Substitutions in a nanobody against an Lrp/AsnC family transcriptional regulator

The target is an Lrp/AsnC family transcriptional regulator from Bacteroidales.

Target sequence: MDKTDKIILNALQKDAKQNMKVLADELNLSKSPLYDRVKRLESDGYISHYAAIVNKDKIGKPLVVFCRLALLVHEHENYARFVNEIVQLEEVVECYSIGGEYELLIKIVLEDLDAYDKFRFEKLTRINGIAKINSSITIRELKNTTYIKL

Starting nanobody, numbered sequentially along the chain: QVQLVESGGGLVQAGGSLRLSCAASGRVFEIAAIGWFRQAPGKEREIVGAIDFRRPEIYYADSVRGRVTISRDYAQNTVYLQMNSLKPEDTAVYYCAARTVPGVLSRFKAEKADYWGQGTQVTVSS

Predicted starting complex, target first:
């Protein structure tokens, strides 16, 4: 990945629907070489996907909760089942394997605290193998970006 | 390492349906995406569609759009290709392939696959 590719990636991370002619002109490229570079970045996996980012407040789901989950069982097959059950929950938008006292860190997006209480009791506690749930309820979102400057 | 096994191929009349299965085993957590490819006699492998393992995204090639559906069974670690309204030109060996490096699904080319199944024959008669 050369300097031109890095400039393209920085630009696309900010706005993937931008005017590609303008970007090409800034790089002293015509549109065809620019599109060839973008296609390679997509195919090689430097760009993993494209998606719109919703405004959580406007869609009525402003509450973000981070939960750390500890498992009762150490067997590999139980871990895989546990992960499969967690990742299928629509409220769970991120799920990470972590080290230390807990096995998973999840990010949950919900309407409000009543919805979180219901989610905890009706979905999380029904999953066999949870030993501990440690929740951090966010108060205010101070920074949330997907941009990684190259 | 990841192992992929296809099943569900066979002979079917034009207009018929088949469901192909791709059972994954081994280090399944390494999979970023699974793609369905096909290879007709004398032709290169071409993508039919793909499913991302970490995001709710599915891609279908234009040649099959509207006639196929890809789905995933998390409990069985299996990806399905449901094919409907089959045509004689759909006759091919169908392969599932996995890549471990994320990428745009519509750009999932055969050379980006890290693991391949052995293939299953689909034959569509007139």
């Amino acid at each position: 990945m050369d300097k031109t590719d890095k400039i393209i990636l920085n630009a696309l991370q900010k706005d993937a629907k931008q005017n590609m002619k303008v970007l090409a002109d800034e790089l002293n490229l015509s549109k065809s070489p620019l599109y060839d570079r973008v296609k390679r970045l997509e195919s090689d996996g430097y760009i993993s996907h494209y998606a719109a980012i919703v405004n959580k407040d406007k869609i009525g789901k402003p509450l973000v909760v981070f939960c750390r989950l500890a498992l009762l069982v150490h067997e590999h097959e139980n871990y895989a089942r546990f992960v499969n059950e967690i990742v299928q929950l629509e409220e769970v938008v991120e799920c990470y394997s972590i080290g230390g006292e807990y096995e998973l860190l999840i990010k949950i997006v919900l309407e409000d605290l009543d919805a979180y209480d219901k989610f905890r009791f009706e979905k999380l506690t029904r999953i066999n193998g949870i030993a501990k749930i440690n929740s951090s309820i966010t108060i205010r979102e101070l920074k949330n970006t997907t941009y990684i400057k190259l | 390492q990841v192992q992929l096994v296809e099943s569900g191929g066979g002979l079917v009349q034009a207009g018929g349906s088949l469901r192909l299965s791709c059972a994954a085993s081994g280090r399944v957590f390494e999979i970023a995406a699974i793609g369905w490819f096909r290879q007709a006699p004398g032709k290169e492998r071409e993508i039919v569609g793909a499913i991302d393992f970490r995001r709710p995204e599915i891609y279908y090639a234009d040649s099959v759009r509207g006639r196929v559906t890809i789905s995933r069974d998390y409990a069985q670690n299996t990806v399905y290709l449901q094919m409907n309204s089959l045509k004689p030109e759909d006759t091919a060996v169908y392969y599932c392939a996995a890549r471990t490096v994320p990428g745009v699904l519509s750009r999932f080319k055969a050379e980006k696959a890290d693991y391949w199944g052995q293939g299953t024959q689909v034959t569509v008669s007139s």

All structures and changes in binding described here are computed predictions, not measurements.

The first step is V104->Y + K112->Y, both in the nanobody's CDR3. V104 makes a main-chain hydrogen bond with target E42 and rests against E42 and Y50, while K112 lies against target S43 and forms a salt bridge with D44. Computed binding goes down sharply, and the starting sequence remains the working design. The variant has no reliable placement on the target. Crowding at 104 or the lost charge at 112 could be responsible.

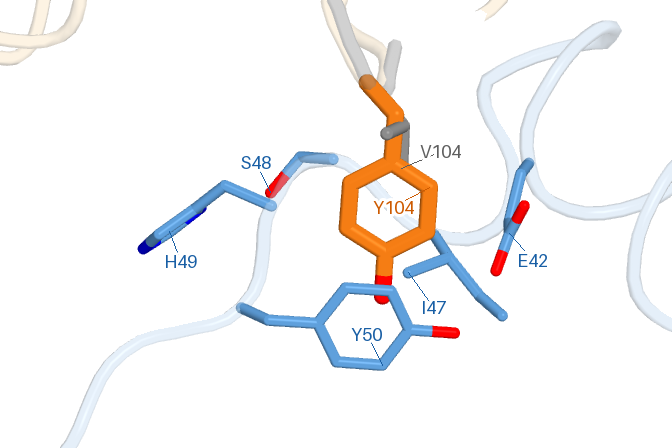
V104->Y overlaid on the earlier pose near target E42 and Y50, with the old side chain gray, the new one orange and target residues blue. Dashes in these pictures mark polar contacts in a single prediction; the discussion ignores those that don't recur across predictions.

Step two is G103->F + V104->T. G103 only grazes target E42, G45, I47 and S48, next to the valine's contact with Y50. The pair scores far below the working design. No convincing complex forms, perhaps because the loop cannot house a phenyl ring, or because threonine puts a hydroxyl into a nonpolar contact.

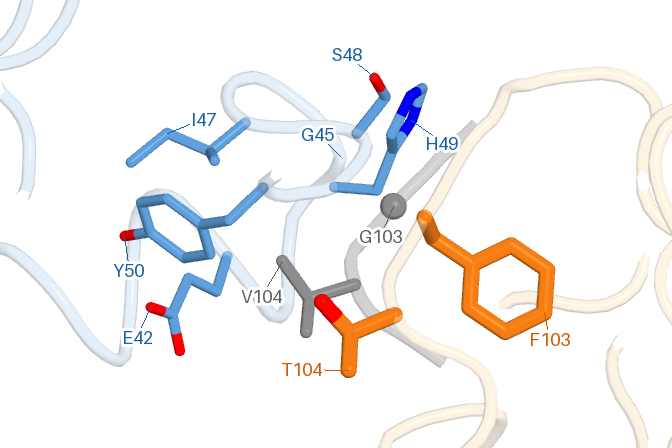
G103->F + V104->T beside target E42, G45, I47, S48 and Y50.

Next comes R99->W, at a CDR3 arginine that hydrogen bonds to the backbone of target S43. This is expected to reduce affinity greatly. The binding mode becomes uncertain, and a plausible reading is that a rigid indole cannot reach the backbone as the long, flexible arginine does.

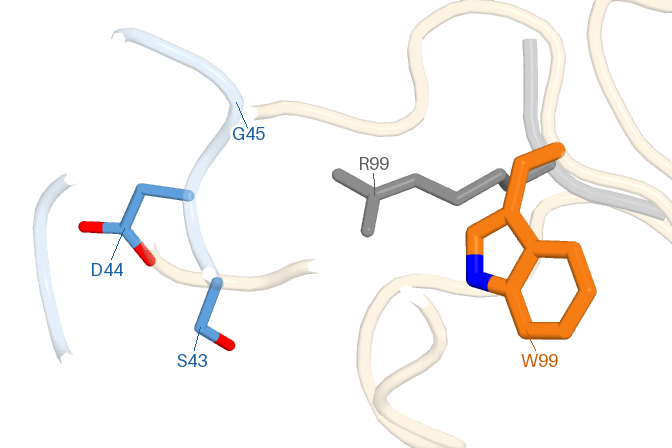
R99->W overlaid on the earlier pose, with target S43, D44 and G45.

In step four, R55->G + R99->G removes two side chains. R55, in CDR2, lies against target H49 and hydrogen bonds to it, and R99 holds the target's S43 backbone. Computed binding drops steeply. The nanobody finds no dependable orientation, which may reflect the missing hydrogen bonds, looser loops or both.

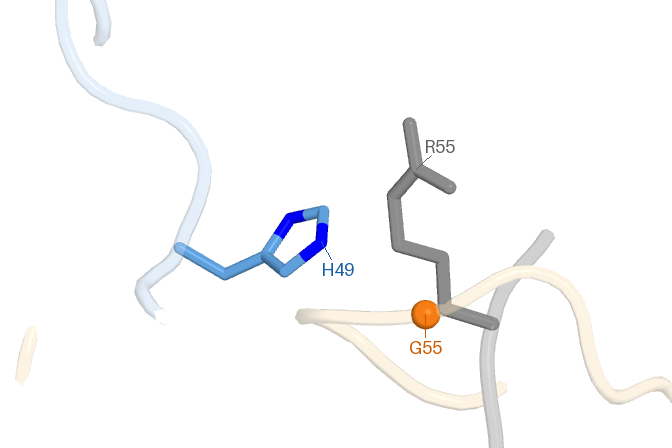
R55->G next to target H49.

Step five, R99->N + R107->M, changes that same backbone donor together with a CDR3 arginine that runs along target K39, E42 and S43 and pairs with the charge of E42. It is expected to hurt badly. There is no trustworthy complex to inspect, but asparagine may be too short for the role at 99, and methionine cannot form a salt bridge.

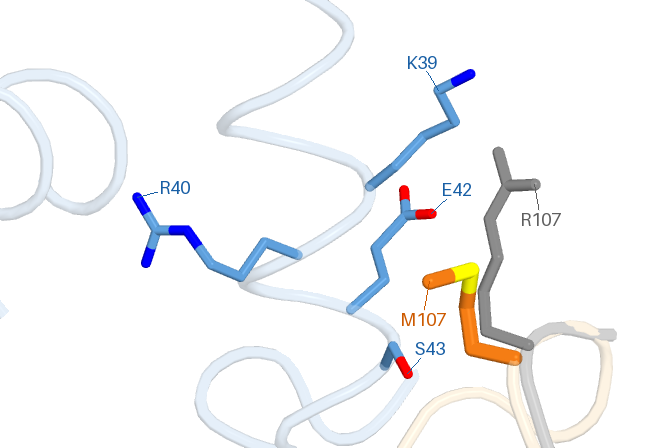
R107->M overlaid on the earlier pose, with target K39, R40, E42 and S43.

Step six makes D52->N + R55->Q in CDR2. D52 has no lasting contact with the target, whereas R55 is the partner of target H49. The variant scores above the starting sequence and becomes the working design. N52 remains out of steady contact, Q55 touches H49 without the hydrogen bond, and nanobody R99 gains a bond to the backbone of target D44. Neutralizing the two charges may let the loops settle differently, though neither substitution can be credited alone.

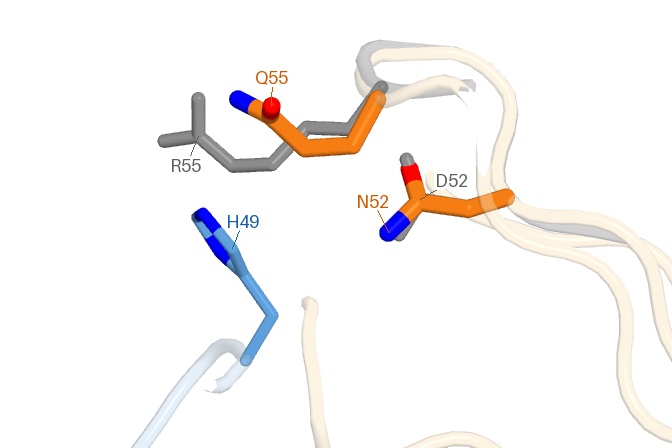
D52->N + R55->Q with target H49.

Step seven is G103->P, at the glycine that skims target E42, G45, I47 and S48. This is expected to enhance affinity, and it is carried forward. P103 sits against target S43, and nanobody V101 and K109 now meet target G45 and S43, respectively. In exchange, P102 loses its packing against target S48, and R107 its backbone hydrogen bond with target S43. Proline probably stiffens CDR3 in a shape that suits the end of this target helix.

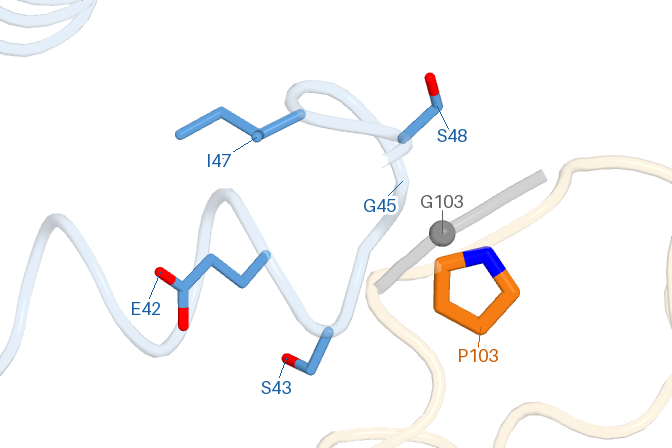
G103->P among target E42, S43, G45, I47 and S48.

R107->W + K112->R follows. R107 bridges to target E42, although it lies near the like charge of target K39, and K112 touches target S43 and bridges to D44. The result scores far below the working design. It cannot be placed with confidence. Since arginine preserves the charge at 112, suspicion falls on the bulky, neutral tryptophan, but the two effects are not separated.

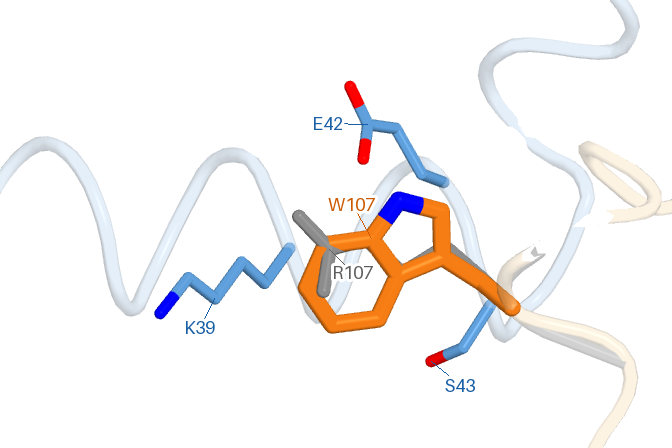
R107->W overlaid on the earlier pose, with target K39, E42 and S43.

Step nine takes K112->Y by itself, replacing the lysine that lies over target S43 and D44. Computed binding goes down a long way. No well-defined complex remains, and the likely cause is that a neutral ring cannot stand in for the ion pair with D44.

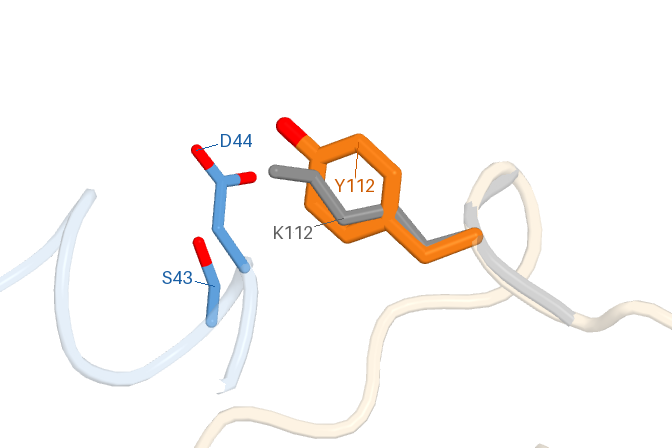
K112->Y overlaid on the earlier pose, with target S43 and D44.

Step ten is R99->T + P103->V. Here R99 bonds to the backbone of target S43 and D44, and P103 leans on S43. The combination is expected to reduce affinity severely. Its geometry is unresolved, but threonine presumably lacks arginine's reach, and valine gives up proline's restraint on the loop.

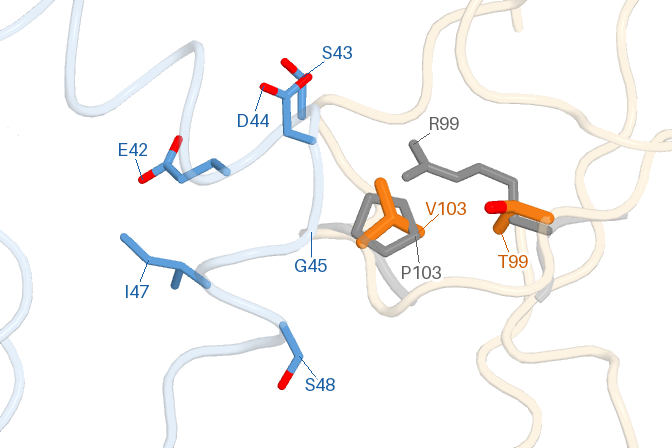
R99->T + P103->V overlaid on the earlier pose, with target E42, S43, D44 and G45.

Step eleven combines E57->D + V104->I. E57, in CDR2, brushes target S48 and H49. V104 now shares main-chain hydrogen bonds with target E42 and S48 and nestles against E42, I47 and Y50. The variant scores below the working design and is set aside. D57 has no steady contact, and I104 adds target H49 to its neighbors but loses the bond to S48. Elsewhere, R107 regains its backbone bond with target S43, and K112 stops packing against target D44. The larger isoleucine may push the loop off the target backbone, though the shorter acid could also contribute.

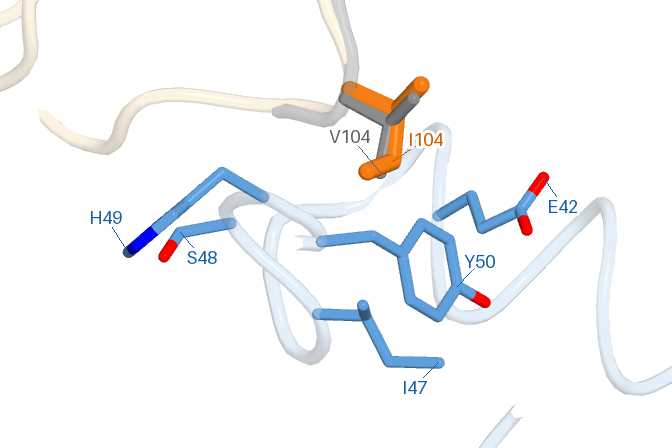
V104->I with target E42, I47, S48, H49 and Y50.

Step twelve is P102->S + K109->E, both in CDR3. P102 makes only glancing contact with target G45, I47 and S48, and K109 rests on target S43. Computed binding goes up, so both substitutions join the working design. S102 and E109 touch the same residues as their predecessors, so the contacts do not explain the gain.

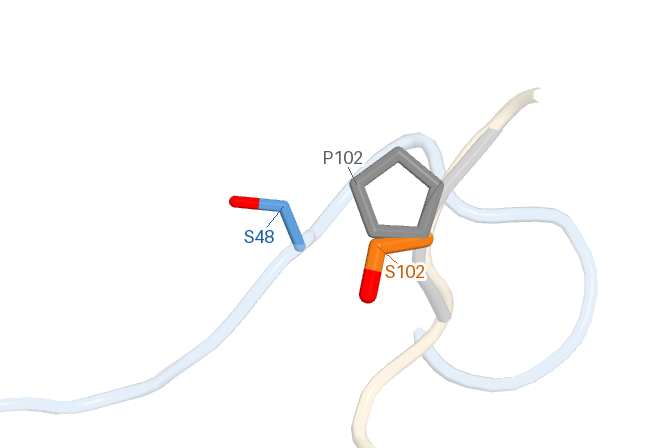
P102->S beside target S48.

In step thirteen, V104->T + R107->L alters the valine against target I47 and Y50 and the arginine paired with target E42. This is expected to hurt a great deal. No reliable docking emerges. A nonpolar contact acquires a hydroxyl while an ionic one loses its charge, and either mismatch might be enough.

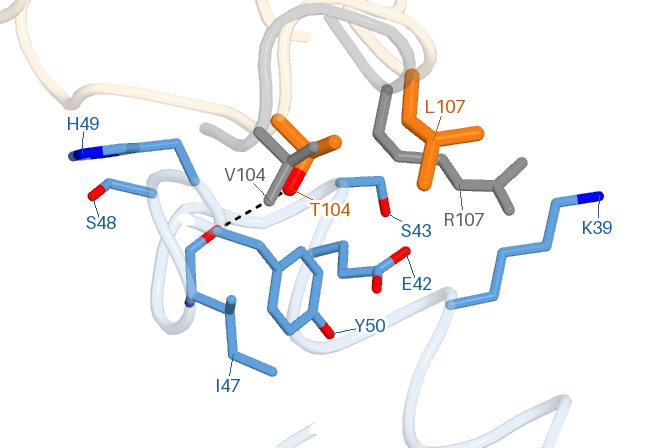
V104->T + R107->L with target K39, E42, S43, I47 and Y50.

Step fourteen is S102->D + R107->M. S102 is at the fringe of target G45, I47 and S48, while R107 spans target K39, E42 and S43. It scores far below the working design. D102 gains a hydrogen bond to S48, and M107 covers the same residues as the arginine, without the salt bridge to E42. This suggests that packing alone is insufficient at 107, although the new negative charge at 102 may carry its own cost.

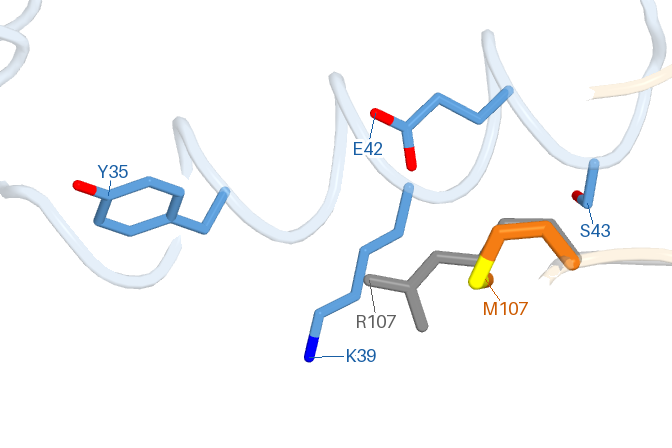
R107->M with target Y35, K39, E42 and S43.

Step fifteen pairs E57->H + K112->Y. E57 scarcely reaches target S48 and H49, and K112 by now hydrogen bonds to target S43 as well as bridging to D44. The pair is expected to reduce affinity and is not kept. H57 settles against H49, and Y112 lies on S43 and D44, hydrogen bonding to the latter. Nanobody E109 trades its packing on target S43 for a hydrogen bond. A neutral hydroxyl is probably a poorer partner for D44 than a charged amine, in line with step nine.

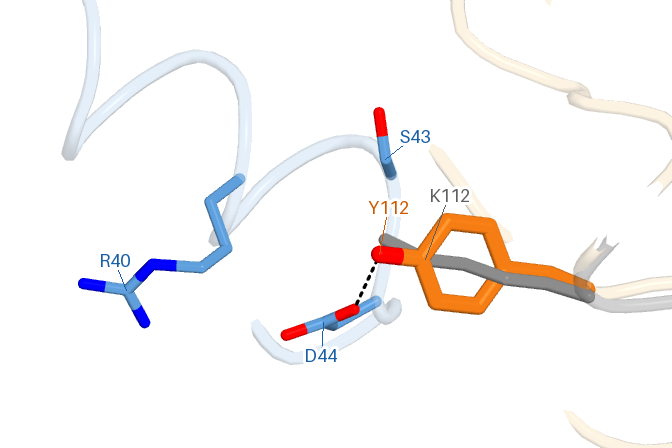
K112->Y with target R40, S43 and D44.

With R99->L + K112->T, step sixteen changes both the arginine that binds the backbone of target S43 and D44 and the lysine that pairs with the D44 side chain. Computed binding falls heavily. L99 makes no persistent contact, and T112 hardly reaches S43. Both seem too short, and neither has the charge that suits this patch.

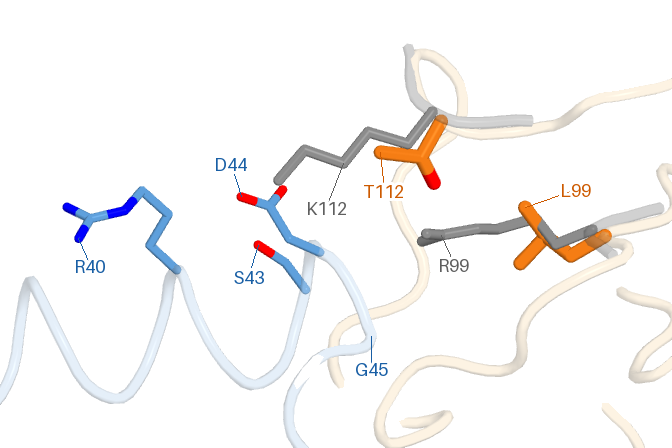
R99->L + K112->T with target R40, S43, D44 and G45.

Step seventeen is V104->S, at the valine seated against target E42, I47 and Y50. It is expected to reduce affinity by a wide margin. Serine keeps the main-chain bonds to target E42 and S48 and even adds hydrogen bonds to the backbone of I47, but it no longer packs against I47 or Y50. The extra polar bonds apparently cannot repay the loss of that hydrophobic contact.

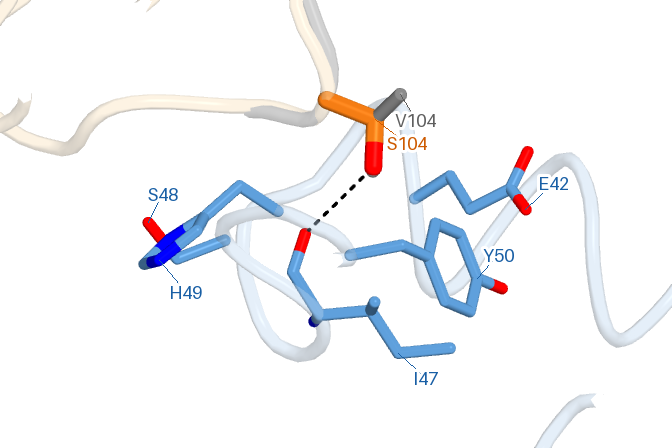
V104->S with target E42, I47, S48, H49 and Y50.

Step eighteen, K112->L, replaces the lysine bonded to target S43 and D44. The variant scores far below the working design. Its position on the target is ill defined. Leucine offers hydrocarbon without an amine, so the result points again to the charged tip of the lysine.

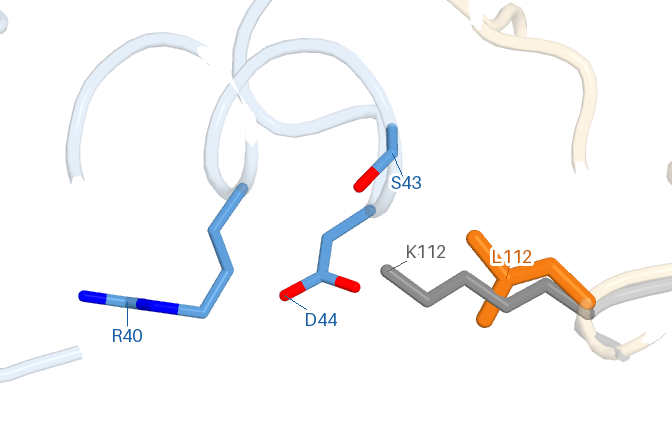
K112->L overlaid on the earlier pose, with target R40, S43 and D44.

The best design overall is the one from step twelve, carrying D52->N + R55->Q + P102->S + G103->P + K109->E. It scores far above the start, and its interface is predicted with confidence.

Final sequence: QVQLVESGGGLVQAGGSLRLSCAASGRVFEIAAIGWFRQAPGKEREIVGAINFRQPEIYYADSVRGRVTISRDYAQNTVYLQMNSLKPEDTAVYYCAARTVSPVLSRFEAEKADYWGQGTQVTVSS

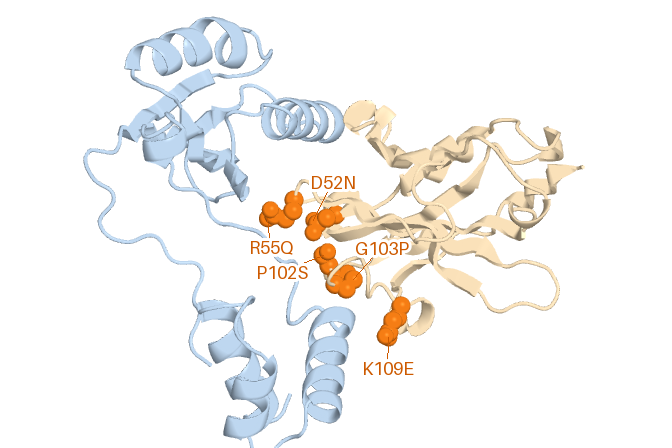
The whole final complex, with the target pale blue, the nanobody pale orange and the side chains that differ from the start as orange spheres.

The predictions favor a binder whose CDR3 grips the acidic end of the target helix at E42, S43 and D44 with long, positively charged side chains. Nanobody R107 pairs with E42, K112 pairs with D44, and R99 hydrogen bonds to the backbone of S43 and D44. Single substitutions support the roles of R99 and K112, while the case for R107 rests on paired ones. Alongside these, nanobody position 104 appears to need a compact hydrophobic side chain, with valine fitting against target I47 and Y50 while preserving main-chain bonds to E42 and S48. Proline at 103 is favored over glycine, probably because it steadies the loop.

Farther out, nanobody Q55 touches target H49, F29 in CDR1 lies on target Y79, A80 and V83, and framework Y74 meets target N84, V87 and Q88. The two aromatic residues are never varied, so their importance is untested. The predicted gains come from around the main contacts, with N52 and Q55 favored as one pair and S102 and E109 as another. What the predictions argue against is putting neutral residues, whether short, aliphatic or aromatic, at nanobody positions 99, 107 and 112, or making 104 polar or larger. In these models, a new hydrogen bond does not make up for a lost salt bridge or lost hydrophobic packing at those positions.